This tutorial follows a nanobody, 124 residues long, as changes are tried on it a few at a time. Its target is an F5/8 type C domain-containing protein from Hanamia caeni, possibly one domain of the full sequence. Structures and binding effects alike are computed, read from how a structure prediction model scores the interface; nothing is measured.

Target sequence: MIFFFLISAGAQAQSNNAGKIQIDNFRVSEIQNKINIGWSTNSGQATNYFEVQKSVDGKNFRTIAYVLGPDPAKPGCECFGCFDKKDSKTQISYYRLKHLDFNGGIQFSEIKMFALK

Starting nanobody: EVQLVESGGGLVRAGGSLRLSCAASLRTSDSGLIQSGWFRQDPGKEREFVAAIRWKGGRKSYPDSVKGRFTISKDNARNAVYLQMNNLKPEDTAVYYCAVQPRKSFGFLSGKYWGQGTQVTVSS

Predicted structure:
């Protein structure tokens, strides 16, 4: 009985996108001796806030910033971001985003690694 | 730099209301604010996000724990931020901190733009 999956897939895809966002171009790189964390989305109005989370072991994450809206220095872009300080004692850092919508929905990005050169 | 003066904390019974105020004084090196907000901290815990408002556009953000009970607002002329807390619960007991994010700062948790805090105590 496969009938349920075809109908559910189509309807659930549209229903599941009601509060979900697409996080694009999530990147972590060094800019001007700082760690730049940037991303974009087409659905900024569905965003309650983002948490930028950091880990040094890839498992235990803590929030280092709350980002509520796009960078005001980049008008016309739904470009979000923050900076983190470099720590000369930490060779590898891991970052992820936690998105919170206005309905209590939570969505995590993939994990990005930053290696100190 | 930025100086913050918080007020409005106190003791209130569960179900009651309080209004917190925070006035921000900007120094010449700061050209404005990106956002302002409120955090709270129980003894022995990390600070918890409570509310924030974007200076441009006035967009507001809340975690689920306070949504519908707390309202953040601002007064652009006074560089002031307010937190109206309604239907208070014992678990809202904490020291409440005002925070601001000026331009060219690292953001709320990485910056040093916090007030000294005001105690809110909600009795059952």
């Amino acid at each position: 009985m496969i009938f349920f999956f075809l109908i559910s897939a189509g309807a659930q895809a549209q229903s599941n996108n009601a509060g979900k966002i697409q996080i694009d171009n999530f990147r972590v790189s060094e800019i001007q001796n700082k760690i730049n964390i940037g991303w974009s989305t087409n659905s900024g109005q569905a965003t309650n806030y983002f948490e930028v989370q950091k880990s040094v072991d890839g498992k235990n994450f803590r929030t280092i910033a709350y980002v509520l809206g796009p960078d005001p220095a980049k008008p016309g872009c739904e470009c979000f971001g923050c900076f983190d300080k470099k720590d000369s004692k930490t060779q590898i850092s891991y970052y992820r985003l936690k998105h919170l919508d206005f309905n209590g929905g939570i969505q995590f990005s993939e994990i990005k690694m930053f290696a100190l050169k | 730099e930025v100086q913050l003066v918080e007020s409005g904390g106190g003791l209130v019974r569960a179900g009651g209301s309080l209004r917190l105020s925070c006035a921000a004084s900007l120094r010449t090196s700061d050209s404005g604010l990106i956002q302002s907000g409120w955090f709270r901290q129980d003894p022995g815990k990390e600070r918890e996000f409570v509310a924030a408002i974007r200076w441009k556009g006035g967009r507001k953000s809340y975690p689920d724990s306070v949504k519908g009970r707390f309202t953040i607002s601002k007064d652009n002329a006074r560089n002031a931020v307010y937190l109206q807390m309604n239907n208070l619960k014992p678990e809202d007991t904490a020291v409440y901190y005002c925070a601001v994010q000026p331009r060219k700062s690292f953001g709320f948790l990485s910056g040093k733009y916090w007030g000294q805090g005001t105690q809110v105590t909600v009795s059952s």

Residues are numbered sequentially along each chain, not by an antibody scheme.

The starting design sits across target strands around Asn48, Tyr49 and Ile64 to Val67, and the loop from Leu68 to Pro70. From the binder's CDR2, Arg54, Arg59 and Ser61 hydrogen-bond to the target's backbone. From CDR3, Phe106 and Leu109 supply nonpolar surface, while framework residues Phe39 and Phe49 lie against the target's Tyr66. Each mutant below is compared with the reference, the best design so far.

## Mutant 1: positions 54, 106 and 108

Statement: R54S/F106S/F108N would impair recognition of the target. True? In the reference, Arg54 packs against the target's Leu68 and Gly69 and its side chain hydrogen-bonds to the backbone of Pro70. Phe106 covers Lys34, Phe83 and Lys85, while Phe108 only grazes Tyr66.

True, recognition is predicted to be severely impaired, and the reference stays. The model settles on no trustworthy placement, so no new contacts can be read. Probably the small polar side chains cannot replace the surface that is lost.

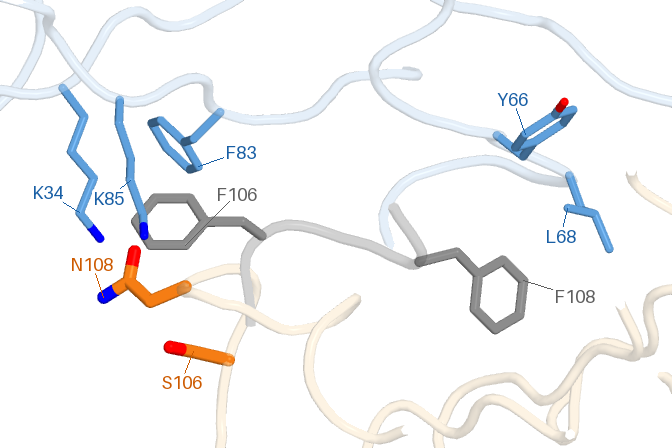
F106S and F108N near the target's Lys34, Tyr66, Leu68, Phe83 and Lys85, with old side chains gray, new ones orange and target residues blue. Dashes in these pictures mark polar contacts in a single prediction; the text counts only contacts that most of the models share.

## Mutant 2: positions 52, 54 and 59

Does A52D/R54K/R59K make this binder a weaker binder of the target? Ala52 rests on the target's Leu68, beside Arg54 with the contacts just described. The side chain of Arg59 hydrogen-bonds to the backbone of Gly44 and Thr47.

Yes, much weaker, by prediction; the reference is kept. Again the modelled pose is too uncertain to read. One plausible cause is Asp52, which would put a charge where a small nonpolar residue met Leu68, but the three changes cannot be separated.

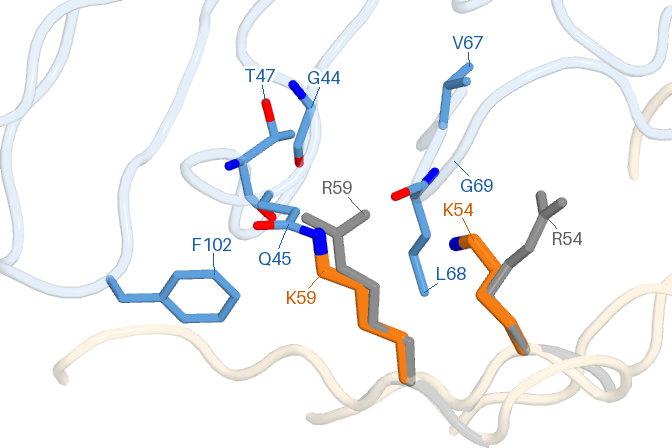
R54K and R59K near the target's Gly44, Gln45, Thr47, Val67, Leu68, Gly69 and Phe102.

## Mutant 3: positions 59, 61 and 106

Claim: the R59Q/S61M/F106E variant and the reference bind the target about equally. True or false? Arg59 and Phe106 have the roles already given. Ser61 hydrogen-bonds through its side chain to the backbone of Asn48 and packs on Asn48, Tyr49 and Leu68.

False; the variant is predicted to bind far worse, and the reference stands. No reliable contacts emerge. Met61 cannot hydrogen-bond through its side chain as serine does, which may contribute.

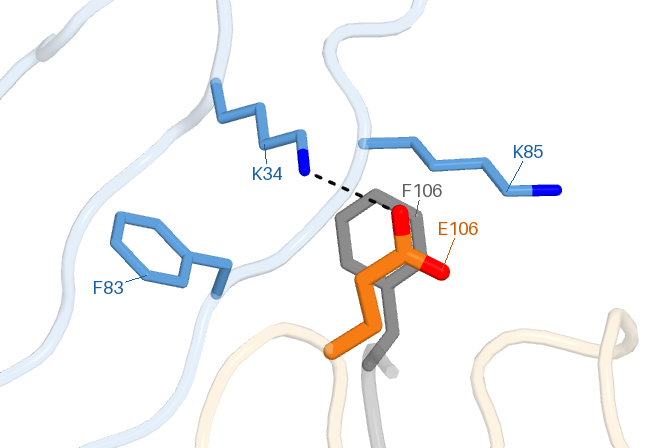
F106E near the target's Lys34, Phe83 and Lys85.

## Mutant 4: positions 59, 61 and 110

I'd welcome your opinion on whether R59G/S61D/S110T pushes the binder's affinity up or down. The first two positions carry CDR2 hydrogen bonds to the target's backbone; Ser110, in CDR3, merely brushes Ile64.

Down, and by a large predicted margin, so the reference is unchanged. The new contacts cannot be trusted here either. Glycine has no side chain with which to replace Arg59's hydrogen bonds, a likely part of the loss.

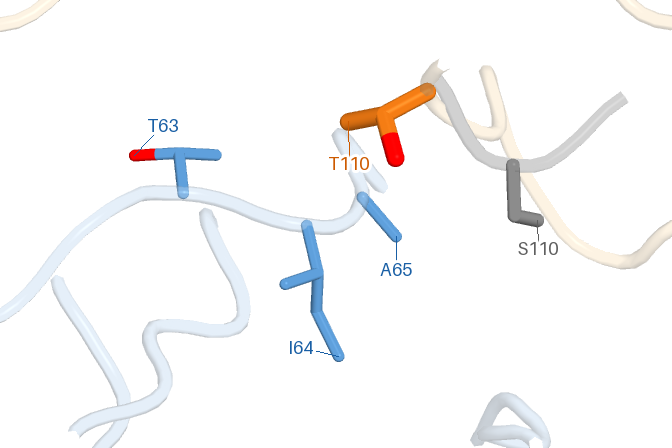
S110T near the target's Thr63, Ile64 and Ala65.

## Mutant 5: positions 61, 106 and 110

Statement: S61N/F106Y/S110R would impair recognition of the target. True? Ser61 bonds to Asn48, Phe106 lies over Lys34, Phe83 and Lys85, and Ser110 sits lightly by Ile64.

True, the predicted impairment is large; the reference remains. The model offers no dependable pose. F106Y keeps an aromatic ring, so the bulky, charged Arg110 near nonpolar Ile64 is one suspect, though nothing here isolates it.

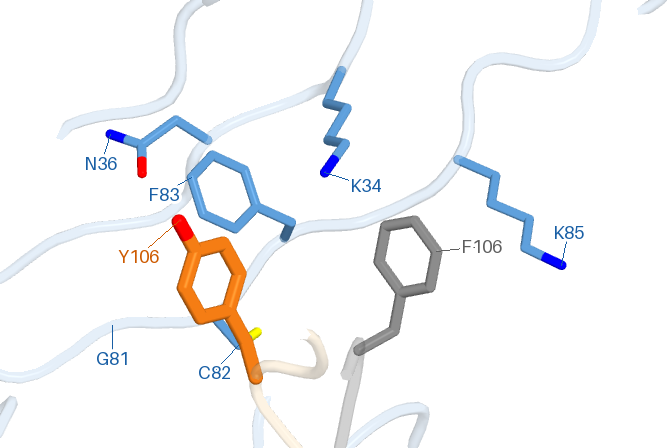
F106Y near the target's Lys34, Asn36, Gly81, Cys82, Phe83 and Lys85.

## Mutant 6: positions 52, 59 and 106

Does A52R/R59T/F106D make this binder a weaker binder of the target? At stake are Ala52's contact with Leu68, Arg59's bonds to the backbone of Gly44 and Thr47, and Phe106's aromatic cover.

Yes, far weaker as modelled, and the reference holds. No contacts can be assigned with confidence. Asp106 might attract the nearby lysines, but it lacks phenylalanine's nonpolar surface, which may matter more.

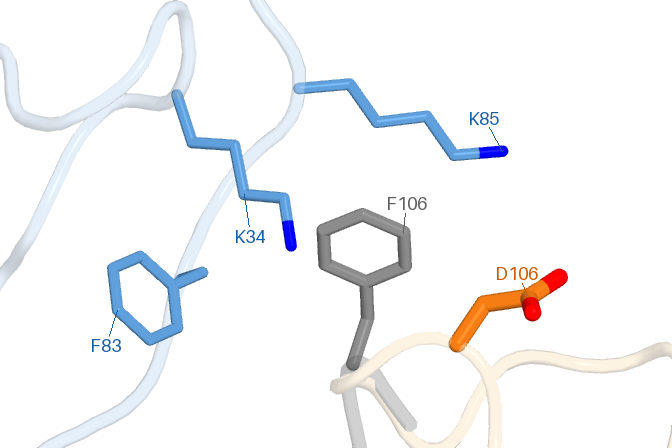
F106D near the target's Lys34, Phe83 and Lys85.

## Mutant 7: positions 28, 54 and 106

Claim: the T28G/R54S/F106S variant and the reference bind the target about equally. True or false? Thr28, in CDR1, has no steady contact with the target; Arg54 and Phe106 both do.

False; the variant is expected to bind worse, and the reference stays. This time a pose can be read. Gly28 and Ser54 make no steady contact, and Ser106 only skims Gly81 and Phe83. Serine is probably too small to fill either larger residue's place.

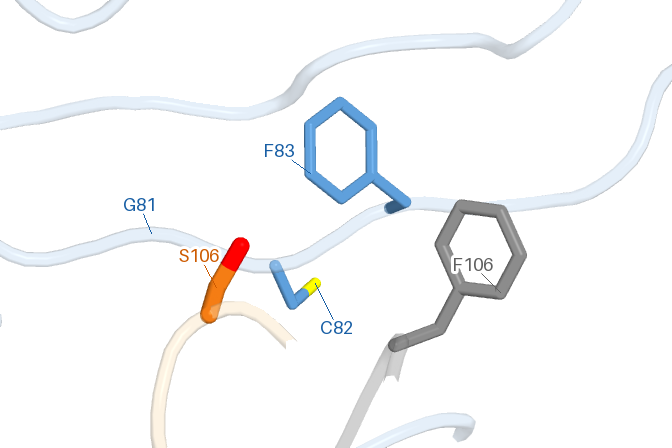
F106S near the target's Gly81, Cys82 and Phe83.

## Mutant 8: positions 36, 56 and 101

I'd welcome your opinion on whether S36M/K56L/Q101S pushes the binder's affinity up or down. Ser36 in CDR1, Lys56 in CDR2 and Gln101 in CDR3 all lack steady contacts with the target.

Up, by a large predicted margin. All three changes are carried forward in the new reference. Yet none of the new residues gains a steady contact. The one addition is a backbone-to-backbone hydrogen bond between the binder's Phe108 and the target's Tyr66, and the contacts do not explain so large an effect.

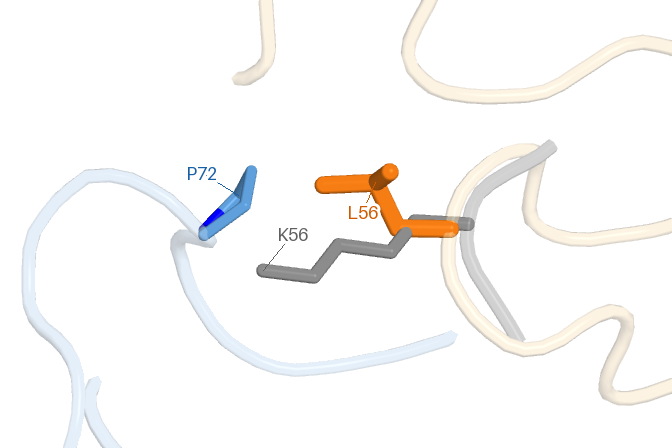
K56L near the target's Pro72.

## Mutant 9: positions 57, 105 and 107

Statement: G57T/S105T/G107I would impair recognition of the target. True? Gly57 and Ser105 have no steady contact, and Gly107 just grazes Tyr66.

Not true; recognition is predicted to improve, and these changes join the reference. Ile107 now packs on Val67 and Cys82, Thr105 brushes Pro72, and Thr57 stays clear. The pose shifts: Phe106 forms a backbone-to-backbone hydrogen bond with Leu68, and Arg47's backbone bonds to Tyr66, while Gln35 loses its hydrogen bond there. Ile107's nonpolar side chain suits Val67, a likely contribution.

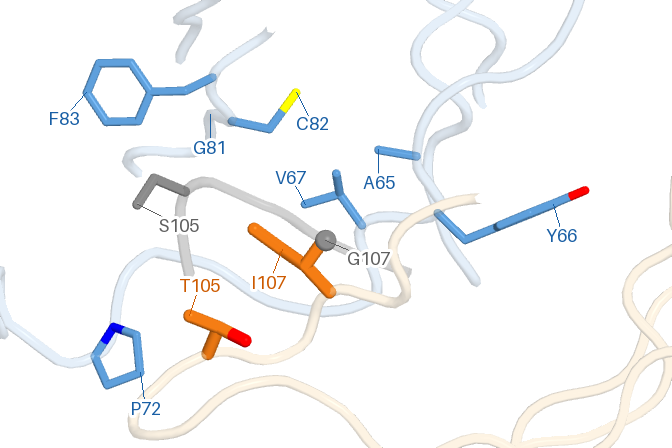
S105T and G107I near the target's Ala65, Tyr66, Val67, Pro72, Gly81, Cys82 and Phe83.

## Mutant 10: positions 35, 107 and 109

Does Q35V/I107V/L109V make this binder a weaker binder of the target? Gln35 now packs on Leu68, Ile107 on Val67 and Cys82, and Leu109 barely meets Ile64 and Ala65.

No, binding is predicted to be about unchanged, and the reference is kept. Val35 still packs on Leu68, Val107 keeps only Cys82, and Val109 settles on Ala65. Ser110 loses a backbone hydrogen bond with Ile64, while Arg54 gains one to the backbone of Asn48. Such gains and losses may roughly cancel.

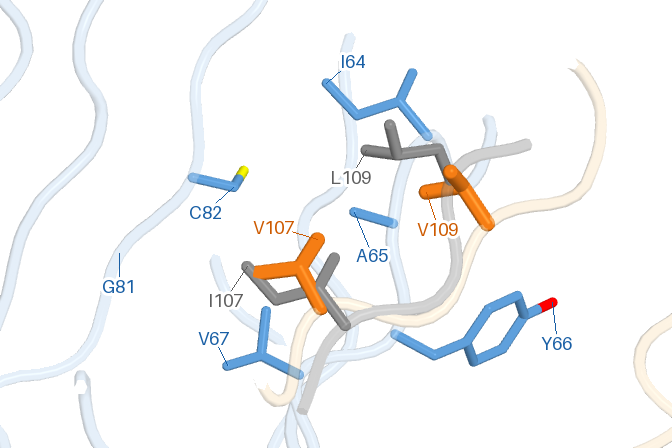
I107V and L109V near the target's Ile64, Ala65, Tyr66, Val67, Gly81 and Cys82.

## Mutant 11: positions 106, 108 and 112

Claim: the F106S/F108N/K112A variant and the reference bind the target about equally. True or false? Phe106 now packs on Leu68, Gly69 and Pro72, and Phe108 on Tyr66 and Leu68; each also has a backbone-to-backbone hydrogen bond, to Leu68 and Tyr66 respectively. Lys112 lies near Lys85, which has the same charge.

True, about equally, by prediction; the reference stays. The pose shifts. Ser106 touches the target only lightly, Asn108's side chain hydrogen-bonds to the backbone of Phe83, and Ala112 makes no steady contact. Arg54 and Ala52 now pack on Leu68, which may offset the lost aromatic surface.

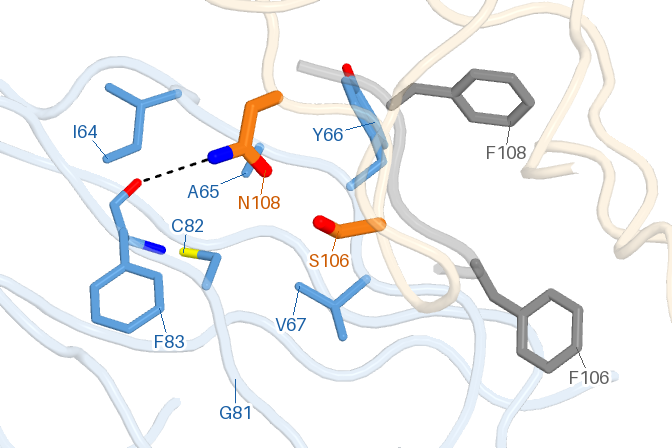
F106S and F108N near the target's Ile64, Ala65, Tyr66, Val67, Gly81, Cys82 and Phe83.

## Mutant 12: positions 54, 104 and 112

I'd welcome your opinion on whether R54Y/K104M/K112Y pushes the binder's affinity up or down. Arg54's side chain now hydrogen-bonds to the backbone of Leu68, Lys104 skims Pro72, and Lys112 remains close to Lys85.

Neither direction, it seems from the prediction, so the reference is unchanged. Tyr54 packs on Leu68, Gly69 and Pro70 and bonds to Pro70's backbone; Tyr112 bonds to Tyr66's backbone; Met104 has no steady contact. The pose shifts, and Phe106 loses its backbone bond to Leu68. Tyrosine can both pack and hydrogen-bond, which may be why it can stand in for Arg54.

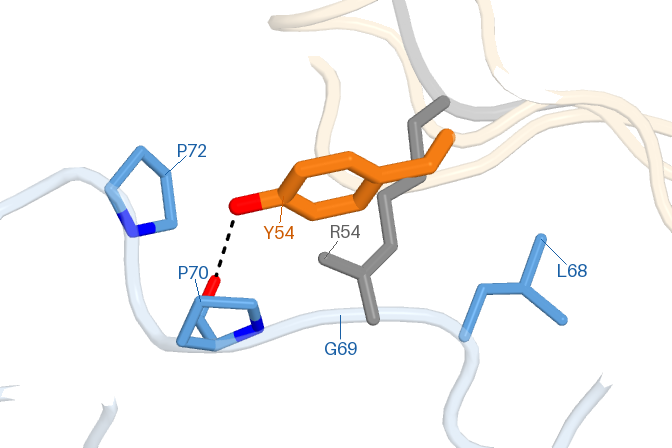
R54Y near the target's Leu68, Gly69, Pro70 and Pro72.

## Mutant 13: positions 61, 105 and 106

Statement: S61D/T105K/F106T would impair recognition of the target. True? Ser61 hydrogen-bonds to Asn48, Thr105 brushes Pro72, and Phe106 packs on Leu68, Gly69 and Pro72.

True, recognition is predicted to be badly impaired, and the reference stands. No pose is firm enough to show replacement contacts. Thr106 is smaller than phenylalanine and has no aromatic ring, so reduced nonpolar cover is a reasonable guess.

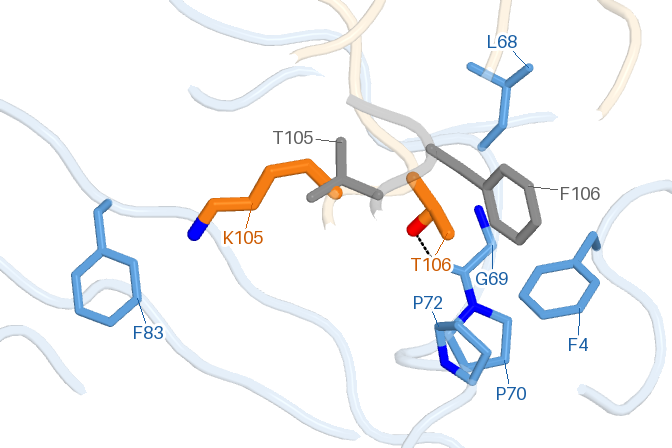
T105K and F106T near the target's Phe4, Leu68, Gly69, Pro70, Pro72 and Phe83.

## Mutant 14: positions 109, 110 and 112

Does L109A/S110I/K112R make this binder a weaker binder of the target? Leu109 lightly touches Ile64 and Ala65. Ser110 packs on Ile64 and shares a backbone-to-backbone hydrogen bond with it. Lys112 is again the residue near Lys85.

Yes, weaker, the model predicts, and the reference remains. Ala109 grazes Ile64, Ile110 still packs there but without the hydrogen bond, and Arg112 finds no steady partner. Arg47, Arg54 and Phe106 also lose hydrogen bonds to the Tyr66–Leu68 stretch. Together, these losses probably outweigh Arg59's new bond to the backbone of Gln45.

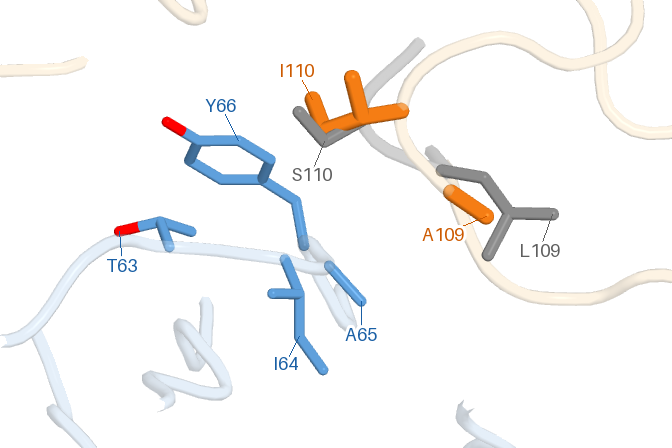
L109A and S110I near the target's Thr63, Ile64, Ala65 and Tyr66.

## Mutant 15: positions 61, 106 and 108

Claim: the S61E/F106T/F108H variant and the reference bind the target about equally. True or false? Ser61 bonds to Asn48, while Phe106 and Phe108 pack around Leu68 and each pair with the target's backbone.

False; the variant is predicted to bind far worse, and the reference is retained. Its contacts cannot be read reliably. Glu61 is larger than serine and charged, which may disturb the fit beside Asn48.

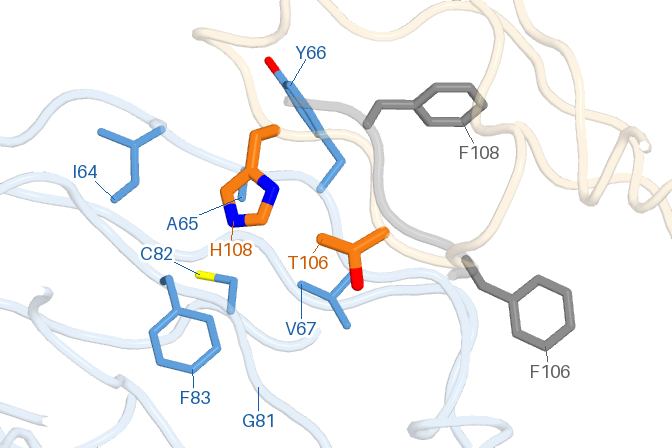
F106T and F108H near the target's Ile64, Ala65, Tyr66, Val67, Gly81, Cys82 and Phe83.

## What this target wants from a binder

The overall best is mutant 9, which carries S36M/K56L/Q101S and G57T/S105T/G107I. It is predicted to bind far better than the starting design, with moderate confidence in its interface.

Final nanobody: EVQLVESGGGLVRAGGSLRLSCAASLRTSDSGLIQMGWFRQDPGKEREFVAAIRWLTGRKSYPDSVKGRFTISKDNARNAVYLQMNNLKPEDTAVYYCAVSPRKTFIFLSGKYWGQGTQVTVSS

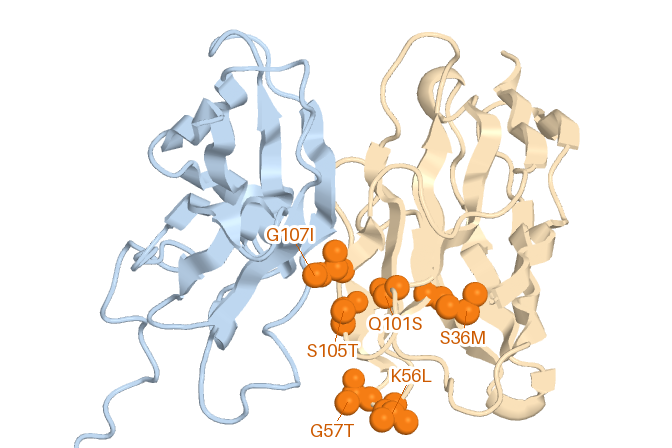
The whole final complex, with the target pale blue, the binder pale orange and the side chains that differ from the start shown as orange spheres.

The predictions favor a binder that hydrogen-bonds along the target's exposed backbone and places nonpolar side chains around Tyr66 to Leu68. Most lessons keep some doubt, because changes came in threes.

In CDR2, keep serine at 61 and arginine at 59: every replacement tried at either position falls in a far weaker mutant. Position 54 favors a long side chain that can hydrogen-bond; tyrosine holds level with arginine, while serine and lysine appear only in weaker mutants. Position 52 is best left as small alanine, since both charged replacements accompany large losses.

In CDR3, position 107 suits isoleucine, with valine tolerated. Phenylalanine at 106 is the safer choice, and acidic residues or threonine are best avoided there, though serine holds level in one mutant. Phenylalanine at 108 also looks sound, but asparagine is tolerated once. Keep serine at 110, where threonine, arginine and isoleucine all accompany losses. Lysine at 112 is not essential: alanine and tyrosine both occur without a predicted loss.

Finally, the large gain with S36M/K56L/Q101S comes without steady contacts from those residues, so positions away from the interface deserve testing too.